Biochemist: The target is a GIY-YIG nuclease family protein from Cytobacillus.

Target sequence: MKPDRKKELKQQYKEMKTYYGVIRIKNESNGKKFIDAVPNVKNRWLTSKMTLNDGRHMNKELQEDWHKYGEDVFSYEVLWRKDKSEINDMKFELQKKRKEWILKEEAYDDKGYHHKPEE

Starting minibinder: SDVDEDALAEALLDGDEEKAEKLFLKTMSKIYQKYLAKVPKGASAKADEENWNKIIDAVFKTIKKVILMQIAKLSAQ

Folding the sequences together gives this model.
């Protein structure tokens, strides 16, 4: 084993930065969008798919469409992210970002899995 | 502790990025399933946003720990 590679890997994983951000899951068969603001975007698609496959997702309409249409019609994107280290009140920031991006993506009512947020 | 974890560490040390990513996702999936198995089937994983985020954060921290342990294990050979 190469000593430089081992040291580099250890440092990389110990110092891995955490990005919070906004993700989108889109039903490509009907165009409906689900938006969430999460404190860690790392591998969020994988954990989201696992939650939906297990029937435990918080959004009931998305969970129903996941069952009805199947996993393969859905797409995933990280719409926005930022270094988590700059934030004091993550809960407030996530609530703000979630509302902003639901409105920006029009991810509500007949176009999405949310009810339209109050402005 | 299992073959996939050892293979992940070897792929990382070899610089095989494609194999490492595939094995990383497989390892994360195993860890996440262990967390879900601890949640009673009648209880909803639809806990409020804060509780669900705690579960995801715990999964992420666990996978970082597993990777670091496997790298140390291979280095001791």
């Amino acid at each position: 084993m190469k000593p430089d590679r081992k040291k580099e890997l250890k440092q990389q994983y110990k110092e891995m930065k955490t990005y919070y951000g906004v993700i989108r899951i889109k039903n490509e068969s009907n165009g409906k969008k689900f938006i969430d603001a999460v404190p860690n975007v790392k591998n969020r698609w994988l954990t989201s798919k696992m939650t939906l496959n297990d029937g435990r997702h918080m959004n009931k309409e998305l969970q129903e469409d996941w069952h009805k249409y199947g996993e393969d019609v859905f797409s995933y994107e990280v719409l926005w992210r930022k270094d988590k280290s700059e934030i004091n009140d993550m809960k407030f920031e996530l609530q703000k970002k979630r509302k902003e991006w639901i409105l920006k993506e029009e991810a509500y009512d007949d176009k999405g899995y949310h009810h339209k947020p109050e402005e | 502790s299992d073959v996939d974890e050892d293979a992940l560490a070897e792929a990382l040390l070899d610089g095989d990025e494609e194999k490492a990513e595939k094995l990383f996702l497989k390892t994360m999936s195993k860890i996440y399933q262990k967390y879900l198995a601890k949640v009673p089937k009648g209880a909803s994983a639809k806990a409020d946003e804060e509780n669900w985020n705690k579960i995801i954060d715990a999964v992420f921290k666990t996978i970082k720990k597993v990777i670091l342990m496997q790298i140390a294990k291979l280095s001791a050979q």

All structures and binding outcomes here are computed predictions, not measurements.

What do the binder substitutions D48Q and V59M do?

Structural biologist: Asp48 and Val59, in helix 3, make no consistent contact with the target. The variant ranks better and becomes the working design. The pose shifts, with Gln48 reaching target Met58 and Met59 meeting target Thr47. Longer side chains may bridge the gap, though neither earns credit alone.

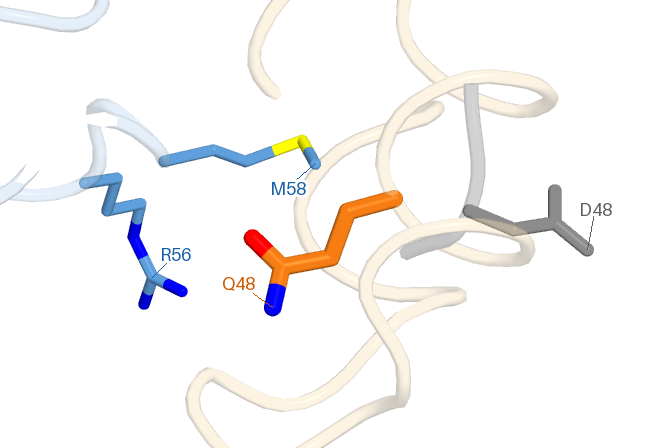
D48Q near target Arg56 and Met58, with the old side chain gray, the new orange and target residues blue. Throughout, dashed lines are the polar contacts of just the one model drawn; the description keeps to bonds found in a majority of the models.

Biochemist: What about I55T and D57L?

Structural biologist: Ile55 grazes target Thr47, and Asp57 target Asn40. This pair ranks far worse. The binder cannot be placed reliably, so there are no new contacts to explain why.

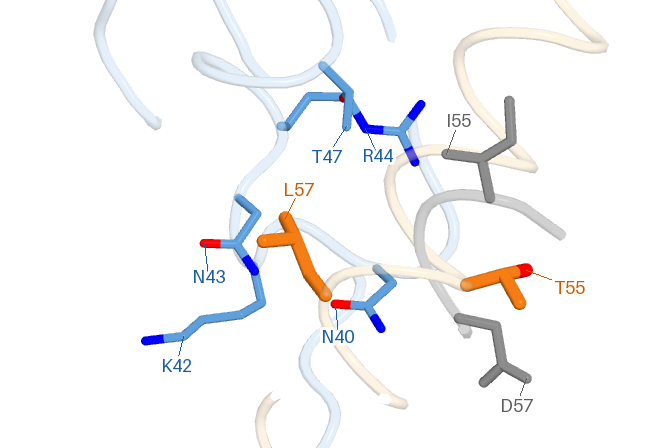
I55T and D57L, overlaid on the earlier pose, near target Asn40, Arg44 and Thr47.

Biochemist: And I56T with M59H?

Structural biologist: Ile56 rests against target Asn40, Arg44 and Thr47, sharing the last with binder Met59. The ranking is far worse, and the pose is uncertain. Losing two hydrophobic side chains around target Thr47 may be responsible.

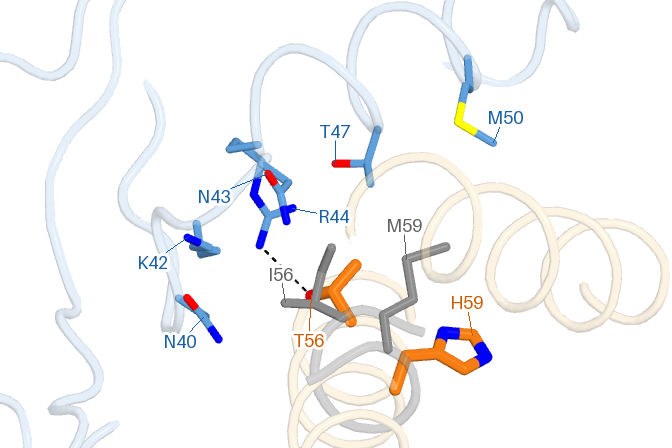
I56T and M59H near target Asn40, Arg44 and Thr47.

Biochemist: How do L13Q and L74R fare?

Structural biologist: Leu13, in helix 1, brushes target Arg5 and Leu9, while Leu74, in helix 3, lies against target Arg5 and Lys6. They rank far worse, with no dependable pose. Arg74 might be repelled by that basic patch.

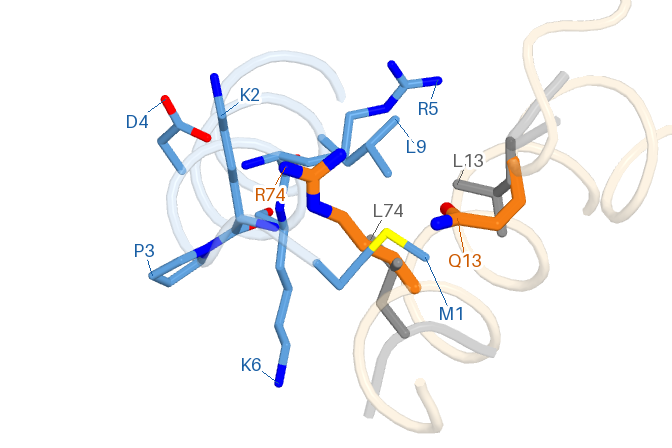
L74R and L13Q, overlaid on the earlier pose, near target Arg5, Lys6 and Leu9.

Biochemist: What happens with L13Y and Q48H?

Structural biologist: Leu13 skims target Arg5 and Leu9, and Gln48 contacts target Met58. This round ranks worse. Tyr13 finds no lasting partner and His48 hardly reaches target Met58, so the rings may fit less well than the flexible chains.

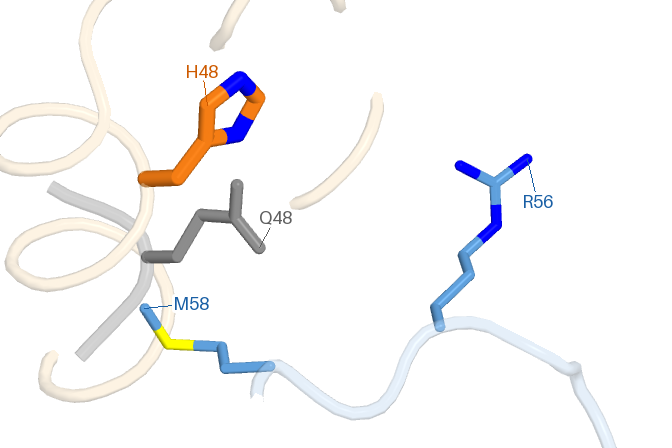
Q48H near target Arg56 and Met58.

Biochemist: And N53A with I56K?

Structural biologist: Asn53 touches target Pro39, and Ile56 sits against target Asn40, Arg44 and Thr47. The result ranks worse. Ala53 loses contact, and Lys56 only grazes target Arg44, whose positive charge probably disfavors a lysine.

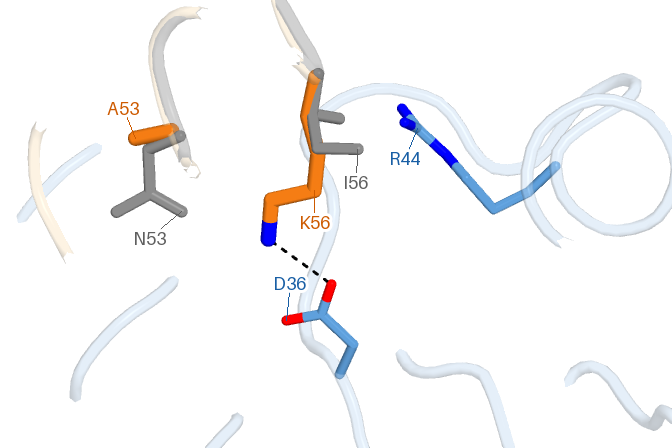
I56K and N53A near target Asp36 and Arg44, with the old binder overlaid on the new pose.

Biochemist: What of L36F and M59R?

Structural biologist: Leu36, in helix 2, leans on target Arg56, and Met59 on target Thr47. The variant ranks far worse and has no trustworthy pose. Both rounds replacing Met59 go badly, hinting that its uncharged, hydrophobic chain matters, but each includes another substitution.

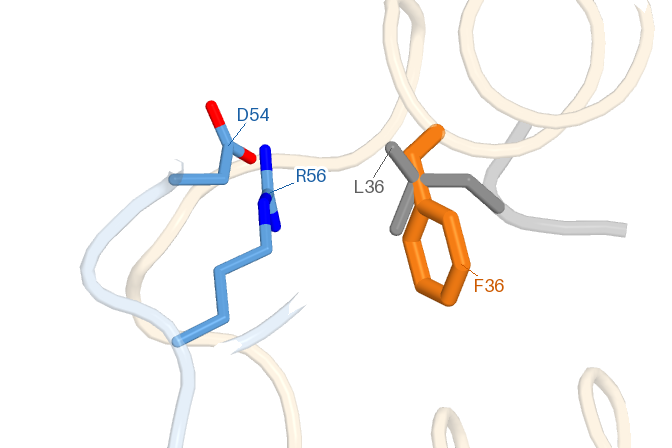
L36F near target Asp54 and Arg56.

Biochemist: How about A45G, W52V and I63Q together?

Structural biologist: In helix 3, Ala45 brushes target Met58, Trp52 covers target Arg44, Thr47, Ser48 and Thr51, and Ile63 meets target Met16. The trio ranks far better and is carried forward. Gly45 and Val52 touch the target only lightly, while Gln63 hydrogen bonds to target Asn43. Binder Tyr32 and Val39 also gain hydrogen bonds. Removing the bulky tryptophan may let the helices settle, although no substitution is isolated.

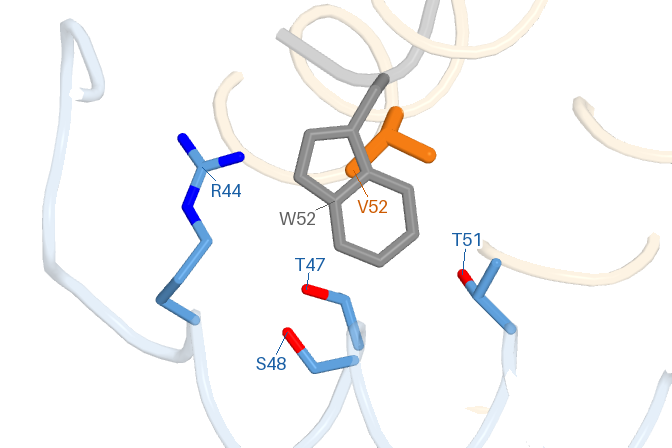
W52V near target Arg44, Thr47, Ser48 and Thr51.

Biochemist: What do N53D and L74Y do to that working design?

Structural biologist: Asn53 contacts target Pro39 and hydrogen bonds to target Arg44; Leu74 lies along target Arg5 and Lys6. The ranking hardly moves, so neither is kept. Asp53 forms a salt bridge with target Arg44, and Tyr74 adds a hydrogen bond to target Lys2's backbone. The old residues may already serve these sites adequately.

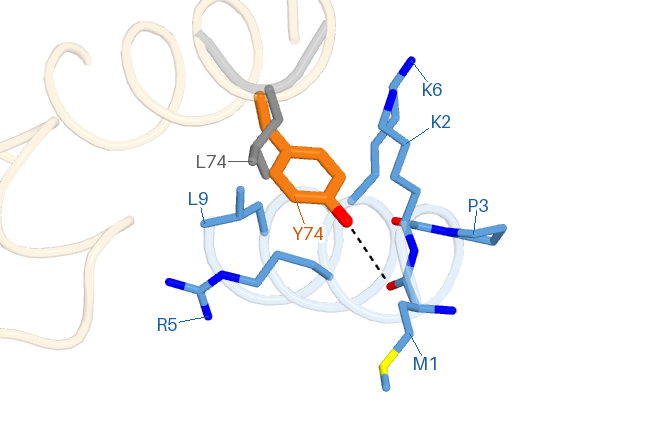
L74Y near target Lys2, Arg5 and Lys6.

Biochemist: And L36T with I56D?

Structural biologist: Leu36 touches target Arg56, while Ile56 sits among target Asn40, Asn43, Arg44 and Thr47. This ranks better, and both join the working design. Thr36 keeps the same partner. Asp56 makes a salt bridge with target Arg44 and a hydrogen bond to target Thr47. A carboxylate plausibly suits this polar, positive site better than isoleucine, though Thr36 may contribute.

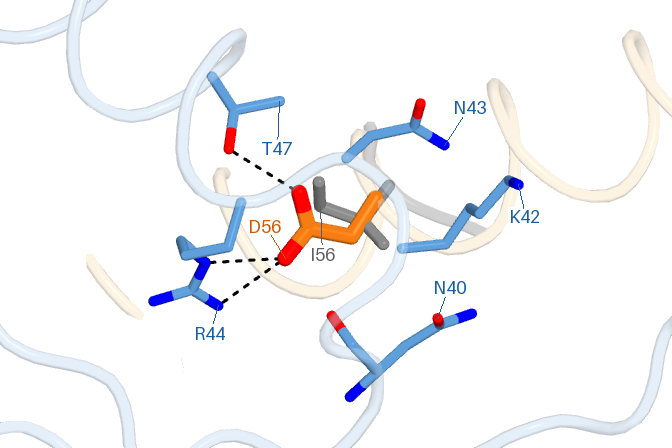
I56D near target Asn40, Asn43, Arg44 and Thr47.

Biochemist: What comes of Q63T and I71Y?

Structural biologist: Gln63 hydrogen bonds to target Asn43, and Ile71 lies across target Lys6, Leu9 and Lys10. The variant ranks about the same and is set aside. Thr63 contacts target Met16 instead, and Tyr71 retains target Lys6 and Leu9, perhaps an even trade.

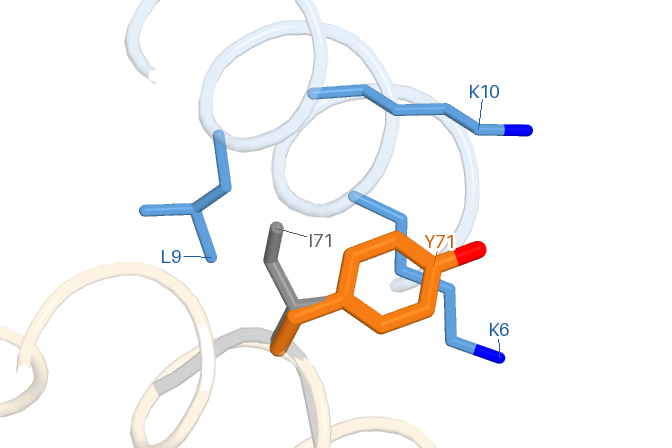
I71Y near target Lys6, Leu9 and Lys10.

Biochemist: And T36S with N53E?

Structural biologist: Thr36 meets target Arg56, and Asn53 target Pro39 and Arg44. With the ranking essentially level, the working design stays. Ser36 makes a backbone hydrogen bond with target Arg56. Glu53 loses the hydrogen bond to target Arg44, but binder Glu49 forms a salt bridge there, possibly compensating.

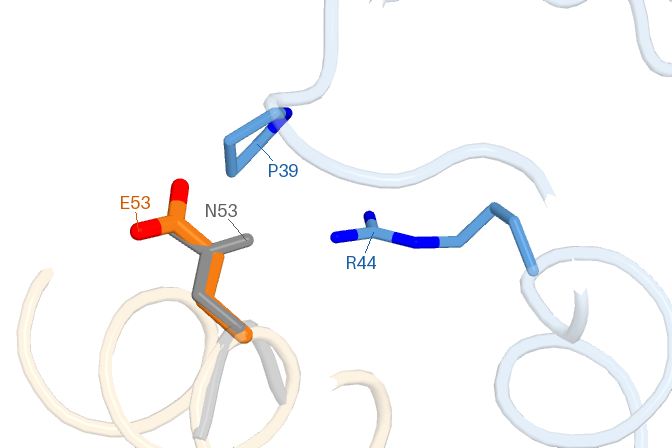
N53E near target Pro39 and Arg44.

Biochemist: How do N53L and L74E compare?

Structural biologist: Asn53 again starts against target Pro39 and Arg44, and Leu74 against target Arg5 and Lys6. They rank about even and are not adopted. Leu53 keeps only the proline contact, while Glu74 forms a salt bridge with target Lys2. Gains and losses may cancel.

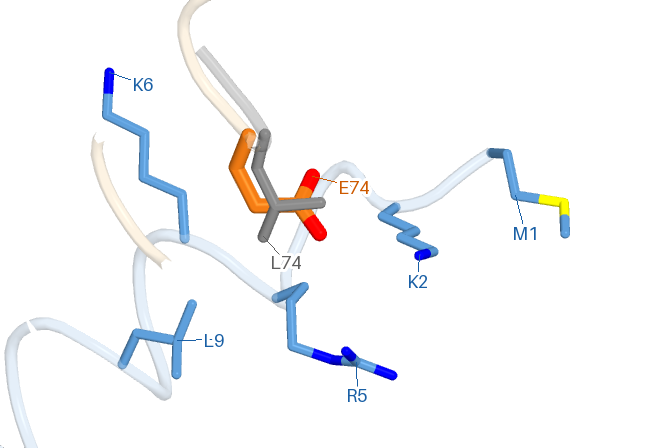
L74E near target Lys2, Arg5 and Lys6.

Biochemist: What about K64L and I67E?

Structural biologist: Lys64 and Ile67 both contact target Tyr13 and Met16, with Ile67 also reaching target Leu9 and Gln12. The ranking is much the same, so neither stays. Both replacements still meet target Tyr13 and Met16, suggesting that their carbon chains matter more than charge.

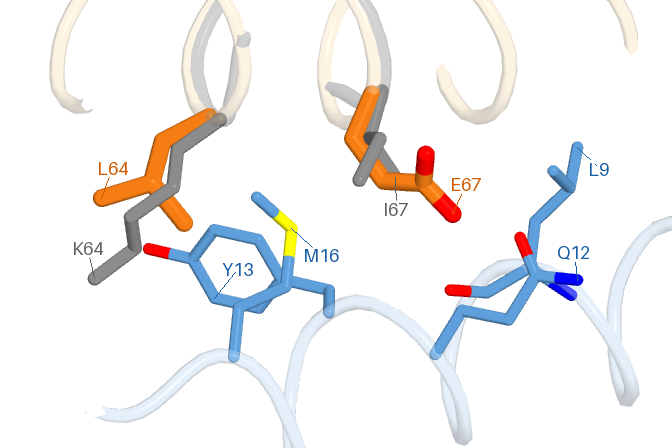
I67E and K64L near target Leu9, Gln12, Tyr13 and Met16.

Biochemist: And E49P, D56H and Q63M?

Structural biologist: Glu49 touches target Met58, close to the like-charged target Asp36. Asp56 engages target Arg44 and Thr47, and Gln63 target Asn43. This combination ranks far worse. Pro49 loses contact, His56 makes hydrogen bonds but no salt bridge, and Met63 merely brushes target Met16. The lost polar pairings could be the cause, as could proline distorting helix 3.

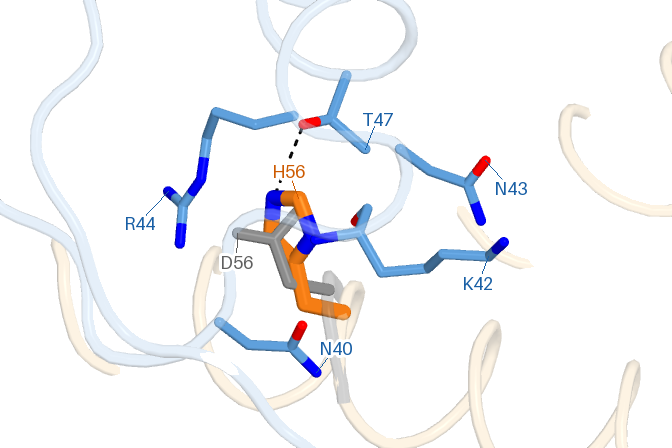
D56H near target Lys42, Arg44 and Thr47.

Biochemist: What do L13V and S29I change?

Structural biologist: Leu13 grazes target Arg5 and Leu9, and Ser29, in helix 2, grazes target Met50. The variant roughly ties and is left behind. Val13 makes a backbone hydrogen bond with target Arg5, and Ile29 rests on target Met50. Both contacts seem peripheral.

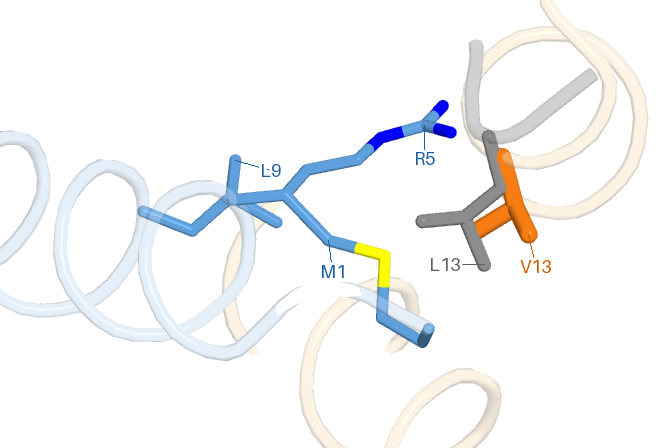
L13V near target Met1, Arg5 and Leu9.

Biochemist: How about F24E, V52A and S75A?

Structural biologist: Phe24, in helix 2, contacts target Leu46, Val52 meets target Arg44, and Ser75 hydrogen bonds to target Lys6. The ranking holds steady, and the working design stands. Glu24 loses contact and both alanines touch only lightly, so the original interactions appear dispensable.

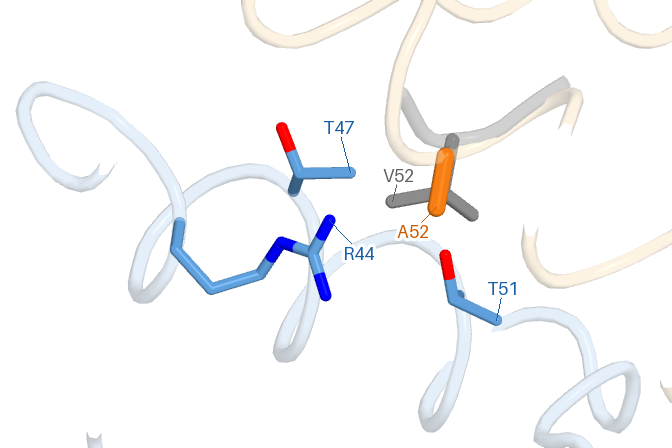
V52A near target Arg44, Thr47 and Thr51.

Biochemist: And F60Q with Q77M?

Structural biologist: Phe60 lies against target Met16 and Lys42, while the terminal Gln77 has no regular partner. This ranks about the same and is not retained. Gln60 keeps those neighbors and hydrogen bonds to target Thr18, Asn40 and the Lys17 backbone; Met77 reaches target Lys2. The new bonds may only offset the lost aromatic surface.

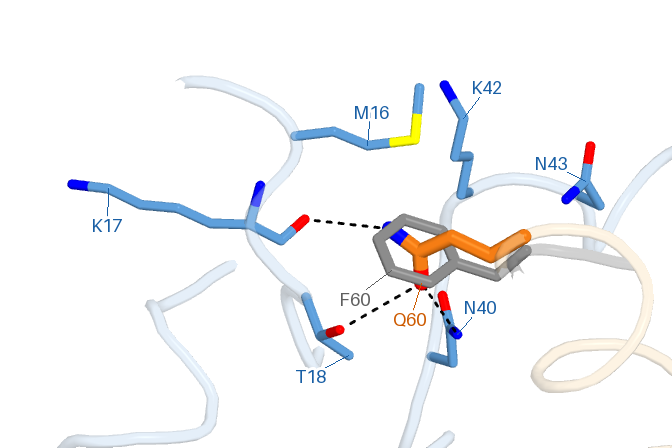
F60Q near target Met16, Lys17, Thr18, Asn40 and Lys42.

Biochemist: Which design is best overall?

Structural biologist: The one carrying L36T, A45G, D48Q, W52V, I56D, V59M and I63Q, which ranks far better than the start and has a confidently predicted interface.

Final sequence: SDVDEDALAEALLDGDEEKAEKLFLKTMSKIYQKYTAKVPKGASGKAQEENVNKIDDAMFKTQKKVILMQIAKLSAQ

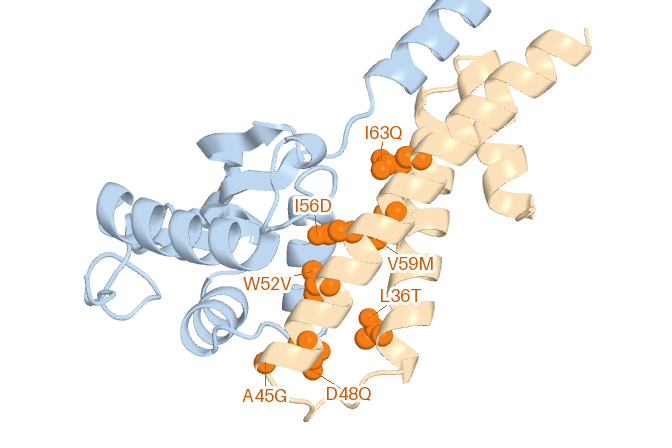
The final complex, with the target pale blue, the binder pale orange and side chains that differ from the start as orange spheres.

Biochemist: So what does this target want from a binder?

Structural biologist: The predictions favor an interface carried by binder helix 3, though the grouped substitutions make each preference an inference. They point to aspartate at 56 for target Arg44 and Thr47, methionine at 59 against target Leu46, Thr47 and Met50, and a small side chain at 52. Position 63 suits a polar glutamine or threonine, and glutamine at 48 reaches target Arg56. From helix 2, Tyr32 and Thr36 engage target Asp54 and Arg56.

Binder positions 60, 64, 67 and 71 cover the target from Lys6 to Met16, and accept varied side chains long enough to keep contact. The predictions argue against positive charge at 56 or 74, histidine at 56, histidine or arginine at 59, proline at 49, and pairing I55T with D57L. Extra hydrogen bonds or salt bridges at the edges bring no clear predicted gain.